# Fitting a nanobody to a cupin surface

The surface covered here is a patch of beta strands, bordered by loops and a bit of helix, on a cupin domain-containing protein from Verrucomicrobiota. The binder is a nanobody. Every structure and outcome below is predicted, and none rests on a binding measurement.

Target sequence: MPTAAEIIATLKLEPLPNEGGFFRQTYVSTPILANGRAAGTAIYFLITPDGFSALHLLETDEIWHFYAGDPVEHVMLDDYFDLNEKHILGSDPTAGQHPQLIVPPHYWQGARLAPGPQTHGWALLGCTMSPGWDEQEFKLGDRDTLIAQFPAWASDIRALTR

Starting nanobody: EVQLVESGGGQVETGGSLRLSCQASGSNFENYNLAWFRQRPGKEREFVATIIAINGAITYGSSVKGRFTISRDNAKSTVYLQMNSLKPEDTAVYYCYAFRGKIASWGQGTQVTVSS

Backbone model:
């Protein structure tokens, strides 16, 4: 089994500032929209114990694609209707895992290796956006602000903020 | 992350030409997708041109297509915007933009003024 370090070197991944984890952009669509935003983008994304995806907000759909490694716990906190969800990204849909997960806009979202036994100590995923990622829509979640807004989710928020 | 500094702005007559430069500092310039945006007086920032690192694809905004040319020189960590057949409506602050995955940077802008 490859280590996280071997995957990072082979796929030429780099640390992702603020959100965390390791990434590399693999795709920018040929079509560019009238506002200059790509019609779509894709990255490799690698989660490690310390390199989790901290809670953040996007104004565009994001799709997570599970490729390999340990299952990933993904948390969605709904900014409007308090329809909060937790899902496991993984390769076995018969065990309730999601190989693909769609995150609508305006959810606070974060992801980490699922609690419990870990075989690999990492998870390799893809993240796609349509339209493509745009810096102006990204907001990093603040721990105290999010706990005040979602007090029933305080332990998950602490696990998914820095 | 890269820092971007634009230059080459100034005043020019209708029908004239200008070349904007955007010098990047930092690492990984060759992997950044590069773009020019502009903000005309009283208008929102609008797309001018982009050049994608992975495949070299170039796209222009409809108002500048055929008149403007984006290019890059990775050895000099520089992106250019050649602006020909300038019109008064091209008067704007021009911004350099670089992005790569979830990393992005904006320049401070350079003023272009096209007089009639």

Residues are numbered sequentially along each chain, without an antibody numbering scheme. Each nanobody mutant is built from, and compared with, the working design, meaning the best so far.

## The binding loops and the target's strands

The starting nanobody cannot be placed reliably on the target. What happens on changing asparagine 28 to tyrosine in the CDR1 loop, with phenylalanine 99 to tryptophan and glycine 101 to proline in CDR3?

Result: The mutant is expected to be a far stronger binder and becomes the working design. Tyr28 lies against target Glu14, Trp99 against target Thr41 and Trp133, and Pro101 against target Gln25, Thr41, Ile43 and Trp133. Larger rings and a stiffer loop plausibly help, though their shares cannot be separated.

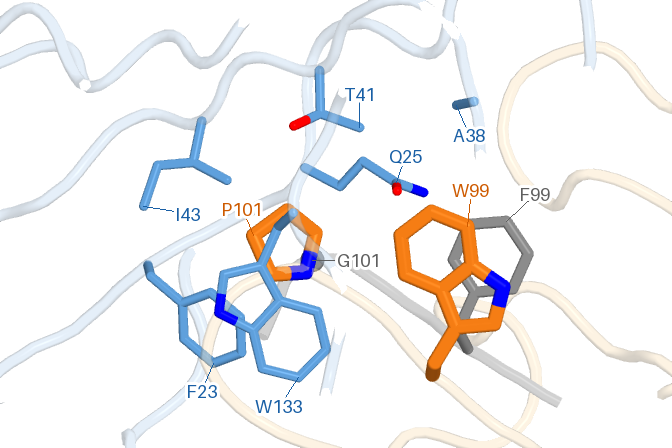
Glycine 101 to proline and phenylalanine 99 to tryptophan, old side chains gray and new ones orange, with target Gln25, Thr41, Ile43 and Trp133 in blue. The close-ups each come from a single predicted structure, whose polar contacts are dashed; the text counts only contacts that most of the models share.

Tyr28 touches target Glu14, Ile54 in CDR2 covers target Gln25, Tyr27 and Val28, and Arg100 in CDR3 forms a salt bridge to target Glu14 while resting on Phe23. What follows from tyrosine 28 to lysine, isoleucine 54 to arginine and arginine 100 to proline?

Result: The predicted effect is strongly negative, and no dependable complex emerges. Lost packing or consecutive prolines in CDR3 could be responsible.

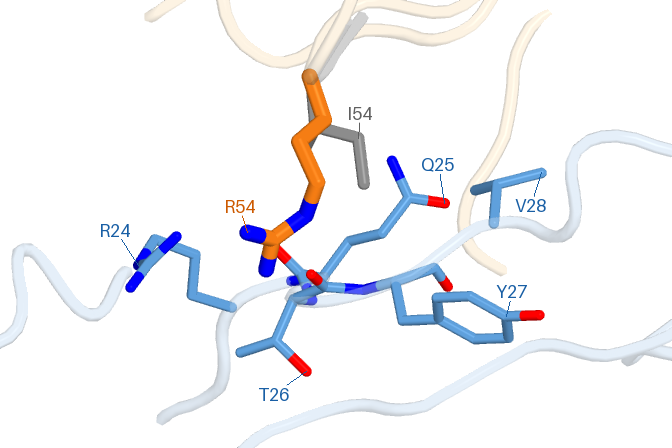
Isoleucine 54 to arginine, overlaid on the earlier pose beside target Gln25, Tyr27 and Val28.

Tyr97 in CDR3 only grazes target Trp133 and Glu135, while Arg100 pairs with target Glu14. What about tyrosine 97 to lysine with arginine 100 to glutamine?

Result: This mutant comes out far ahead in the prediction and becomes the working design. Lys97 forms a salt bridge to target Glu135, and Gln100 hydrogen-bonds to target Glu14 while staying against Phe23. The binder's Asn31 backbone gains a hydrogen bond to target Gln25, although Trp99 and Pro101 leave target Trp133. The new polar pairings probably outweigh the losses.

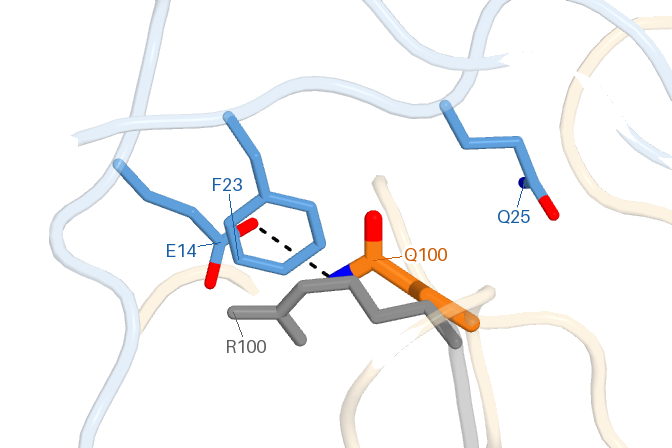
Arginine 100 to glutamine, with target Glu14, Phe23 and Gln25.

## Around target Gln25 and Ile32

Thr50 in CDR2 touches target Ile32, and Pro101 sits on target Gln25, Thr41 and Ile43. How do threonine 50 to valine and proline 101 to valine fare?

Result: The pair is computed to be unfavorable. Val50 keeps its neighbor, and Val101 adds contact with target Trp133 and a backbone hydrogen bond to target Gln25, but Tyr28 loses target Pro15. The contacts alone explain little; proline's rigidity may matter.

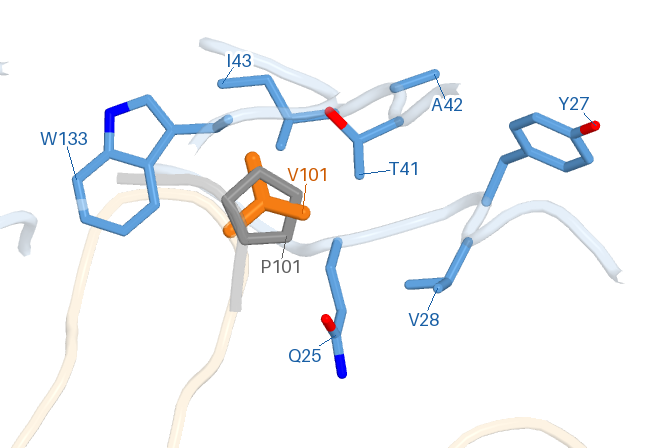
Proline 101 to valine, with target Gln25, Thr41, Ile43 and Trp133.

Tyr32 in CDR1 brushes target Glu14, and Thr59 in CDR2 leans on target Ile32. What comes of tyrosine 32 to valine and threonine 59 to phenylalanine?

Result: The mutant scores below the working design. Phe59 reaches target Thr30 as well as Ile32, but binder Thr50 loses its hold on the latter, so the ring may simply displace a neighbor.

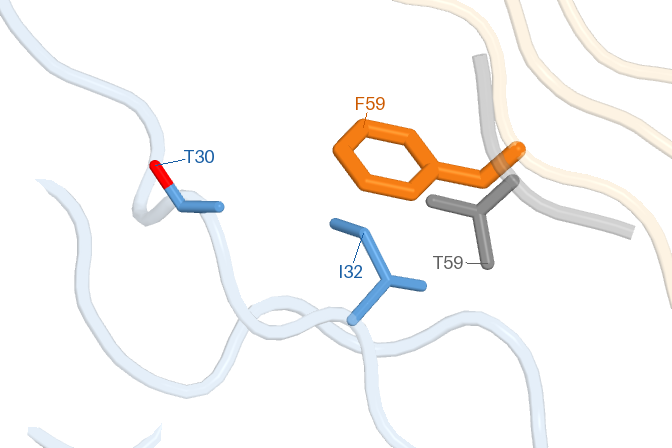
Threonine 59 to phenylalanine, with target Thr30 and Ile32.

## The acidic residues and their neighbors

Ile54 lies along target Gln25, Thr26 and Tyr27, and Lys97 pairs with target Glu135. What do isoleucine 54 to asparagine and lysine 97 to histidine do?

Result: A weaker binder is expected. Asn54 trades its packing for a hydrogen bond to target Gln25, which loses its bond to binder Asn31. His97 scarcely reaches target Glu135, probably because histidine is shorter and mostly uncharged.

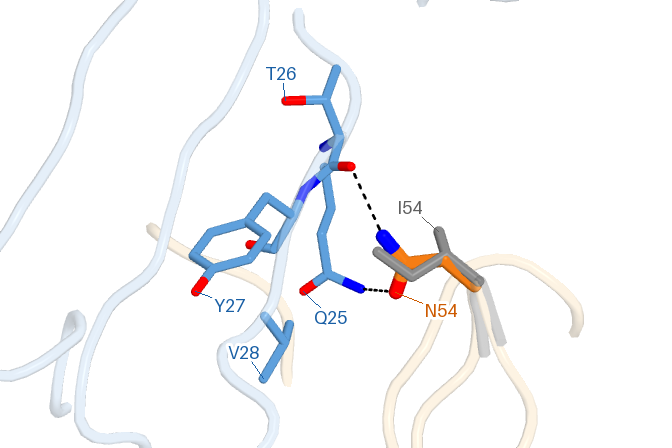
Isoleucine 54 to asparagine, with target Gln25, Thr26 and Tyr27.

Lys102 in CDR3 runs past target Leu16 and Ile43 to form salt bridges with target Glu19 and Glu62. What if lysine 102 to tyrosine accompanies isoleucine 54 to phenylalanine, over the target's Gln25 strand?

Result: The predicted effect is negative. Tyr102 adds packing against target Met129 and Trp133, but a hydrogen bond to target Glu62 replaces the salt bridges. Phe54 shifts to target Tyr27 and Val28, and binder Asn31 loses its backbone bond. Extra packing apparently cannot repay these losses.

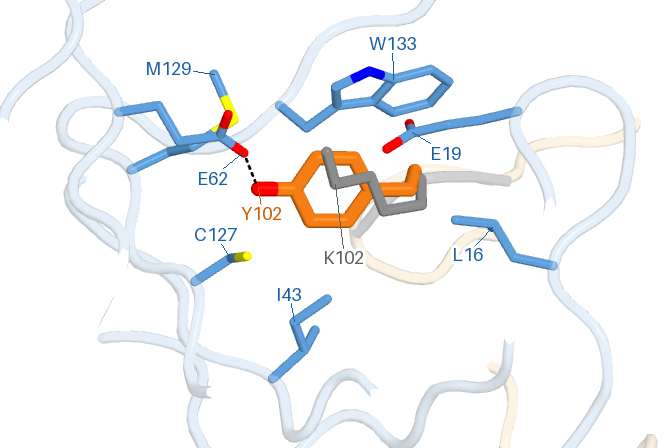
Lysine 102 to tyrosine, with target Glu19, Glu62, Met129 and Trp133.

Tyr28 covers target Glu14 and Pro15, and Gln100 hydrogen-bonds to that same glutamate. What is the effect of tyrosine 28 to threonine with glutamine 100 to glutamate?

Result: The mutant comes out behind in the prediction. Thr28 makes no lasting contact, and Glu100 brings a negative charge close to target Glu14. Both lost packing and repulsion are likely costs.

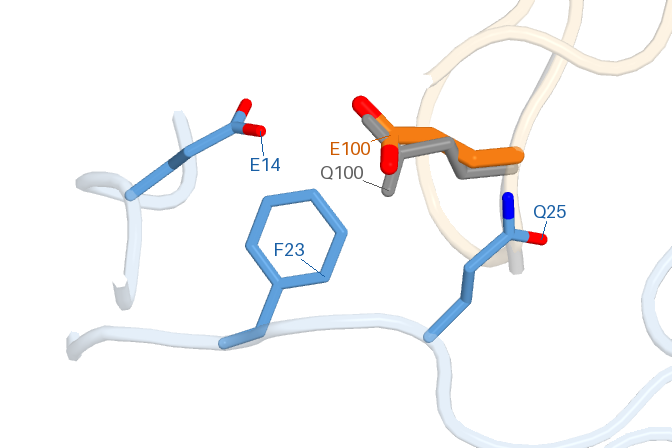
Glutamine 100 to glutamate, with target Glu14, Phe23 and Gln25.

The binder's Lys97, Gln100 and Lys102 all engage target glutamates. Where do lysine 97 to tyrosine, glutamine 100 to tyrosine and lysine 102 to tyrosine lead?

Result: The combination is computed to be highly unfavorable, leaving the nanobody's placement uncertain. Removing positive charges that face an acidic surface is a plausible cause.

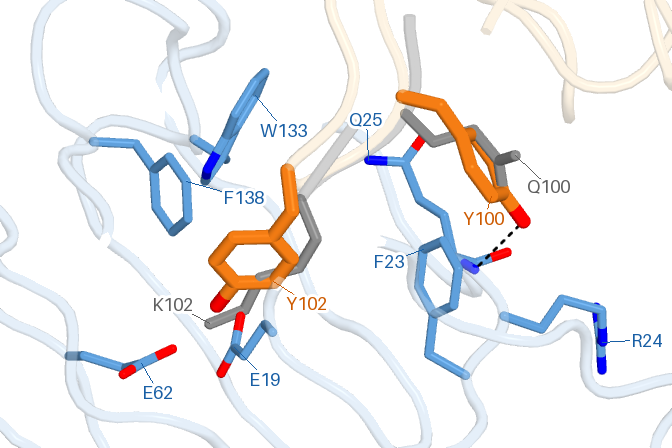
Lysine 102 to tyrosine and glutamine 100 to tyrosine, with target Glu19, Phe23 and Glu62.

Asn33 in CDR1 hydrogen-bonds to target Gln25. In CDR3, Ile103 touches target Pro17 and Phe23, and Ala104 touches target Glu135. What about asparagine 33 to serine, isoleucine 103 to phenylalanine and alanine 104 to asparagine?

Result: This mutant scores below the working design. Phe103 adds target Leu16, but Ser33 and Tyr28 lose their contacts. Asn104 hydrogen-bonds to target Glu135 while the binder's Lys97 salt bridge disappears, suggesting competition for that glutamate.

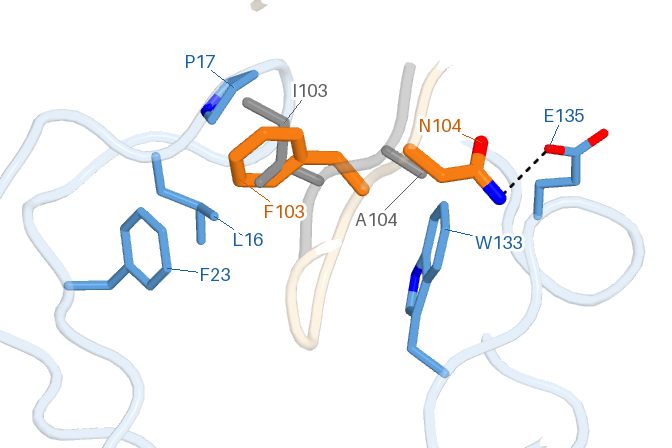
Isoleucine 103 to phenylalanine and alanine 104 to asparagine, with target Leu16, Pro17, Phe23 and Glu135.

## From the Gln25 strand out to the rim

Tyr28 rests on target Glu14 and Pro15, Asn33 bonds to target Gln25, and Ile52 in CDR2 meets target Val28. How do tyrosine 28 to leucine, asparagine 33 to serine and isoleucine 52 to histidine fare?

Result: The mutant is expected to be a much weaker binder. Leu28 and Ser33 hardly reach the target. His52 and binder Asn55 gain hydrogen bonds to the target's backbone, but Asn31 loses target Glu14, and Thr50 and Thr59 leave target Ile32. The CDR2 gains seem too small to offset a loosened CDR1.

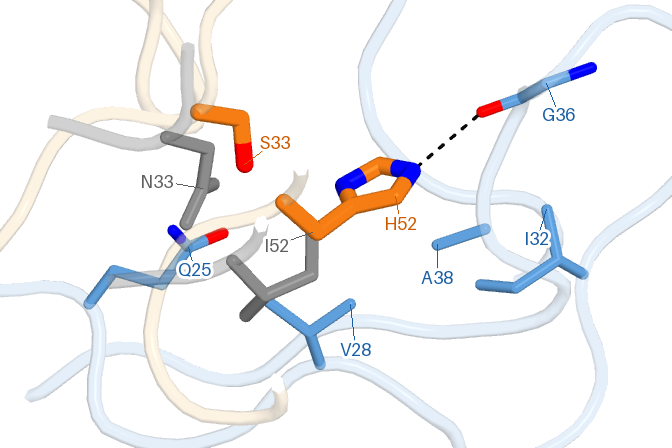
Isoleucine 52 to histidine and asparagine 33 to serine, with target Gln25, Val28, Ile32 and Gly36.

Asn33 and Ile54 both meet target Gln25, while Lys102 bridges target Glu19 and Glu62. What follows from asparagine 33 to arginine, isoleucine 54 to leucine and lysine 102 to phenylalanine?

Result: The mutant falls far behind in the prediction, with no trustworthy arrangement to inspect. Lost salt bridges or crowding by the long arginine may contribute.

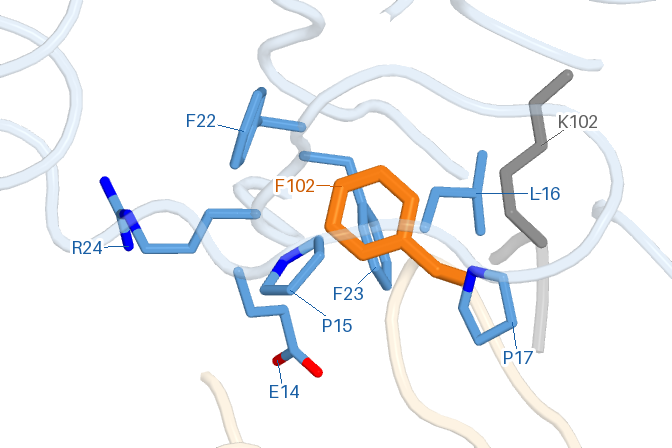
Lysine 102 to phenylalanine, overlaid on the earlier pose with target Leu16, Pro17 and Phe23.

With Asn33 bonded to target Gln25 and Lys97 paired with target Glu135, what do asparagine 33 to serine and lysine 97 to tyrosine do?

Result: The predicted effect is strongly negative, and the complex is poorly defined. Other Ser33 mutants keep a defined placement, as does the earlier working design with Tyr97, so losing both polar contacts together may be what matters.

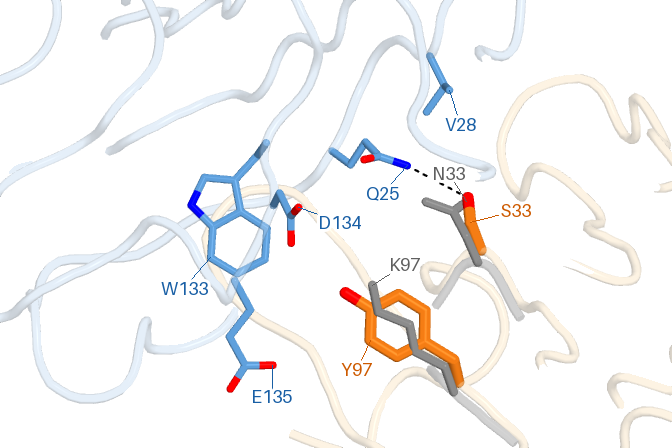
Lysine 97 to tyrosine and asparagine 33 to serine, with target Gln25, Trp133 and Glu135.

Asn31 hydrogen-bonds to target Glu14 and Gln25, Ile52 touches target Val28, and Pro101 covers target Gln25, Thr41 and Ile43. What comes of asparagine 31 to leucine, isoleucine 52 to phenylalanine and proline 101 to serine?

Result: The mutant scores far below the working design. Phe52 spreads onto target Ile32 and Ala38, but Leu31 exchanges its hydrogen bonds for contact with target Arg24, and Ser101 offers only a backbone bond to target Gln25. Losses in the middle of the site probably dominate.

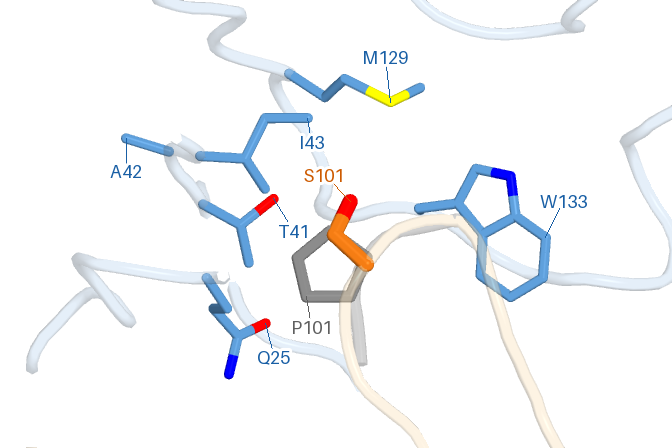
Proline 101 to serine, with target Gln25, Thr41 and Ile43.

Ile54 spans target Gln25 to Tyr27, Thr59 meets target Ile32, and Ala104 meets target Glu135. What about isoleucine 54 to histidine, threonine 59 to methionine and alanine 104 to tryptophan?

Result: These mutations are computed to be very unfavorable. His54 moves toward target Val28 and bonds to its backbone, Met59 keeps target Ile32, and Trp104 adds target Trp133 and Phe138. Packing over target Gln25 and Thr26 is lost, but the contacts do not explain so large a drop.

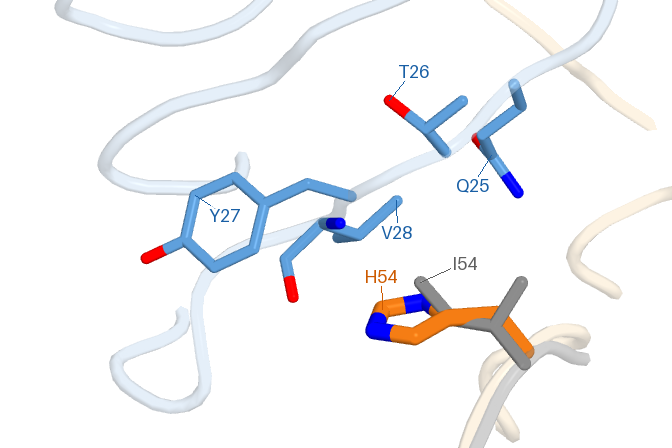
Isoleucine 54 to histidine, with target Gln25, Thr26, Tyr27 and Val28.

## The whole interface

The best design overall is the third mutant, which carries asparagine 28 to tyrosine, tyrosine 97 to lysine, phenylalanine 99 to tryptophan, arginine 100 to glutamine and glycine 101 to proline. It is expected to be a far stronger binder than the start, and its interface is predicted with moderate confidence.

Final nanobody: EVQLVESGGGQVETGGSLRLSCQASGSYFENYNLAWFRQRPGKEREFVATIIAINGAITYGSSVKGRFTISRDNAKSTVYLQMNSLKPEDTAVYYCKAWQPKIASWGQGTQVTVSS

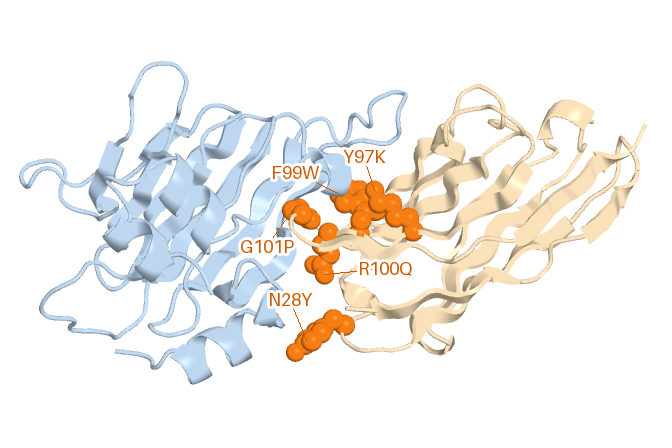
The final complex, target pale blue and binder pale orange, with side chains that differ from the start as orange spheres.

The predictions favor a CDR3 that complements the target's acids: lysine at 97 for target Glu135, lysine at 102 for target Glu19 and Glu62, and neutral glutamine at 100 for target Glu14. They also favor tryptophan at 99 and proline at 101 over the strands, isoleucine at 54 along target Gln25 to Tyr27, tyrosine at 28 over target Glu14 and Pro15, and hydrogen-bonding asparagines at binder positions 31 and 33.

Because the mutations come in groups, each preference is an inference. Together, the predictions argue against removing either lysine, placing an acid beside target Glu14, shortening the CDR1 contact residues, or adding bulk at the rim at the expense of existing salt bridges and hydrogen bonds.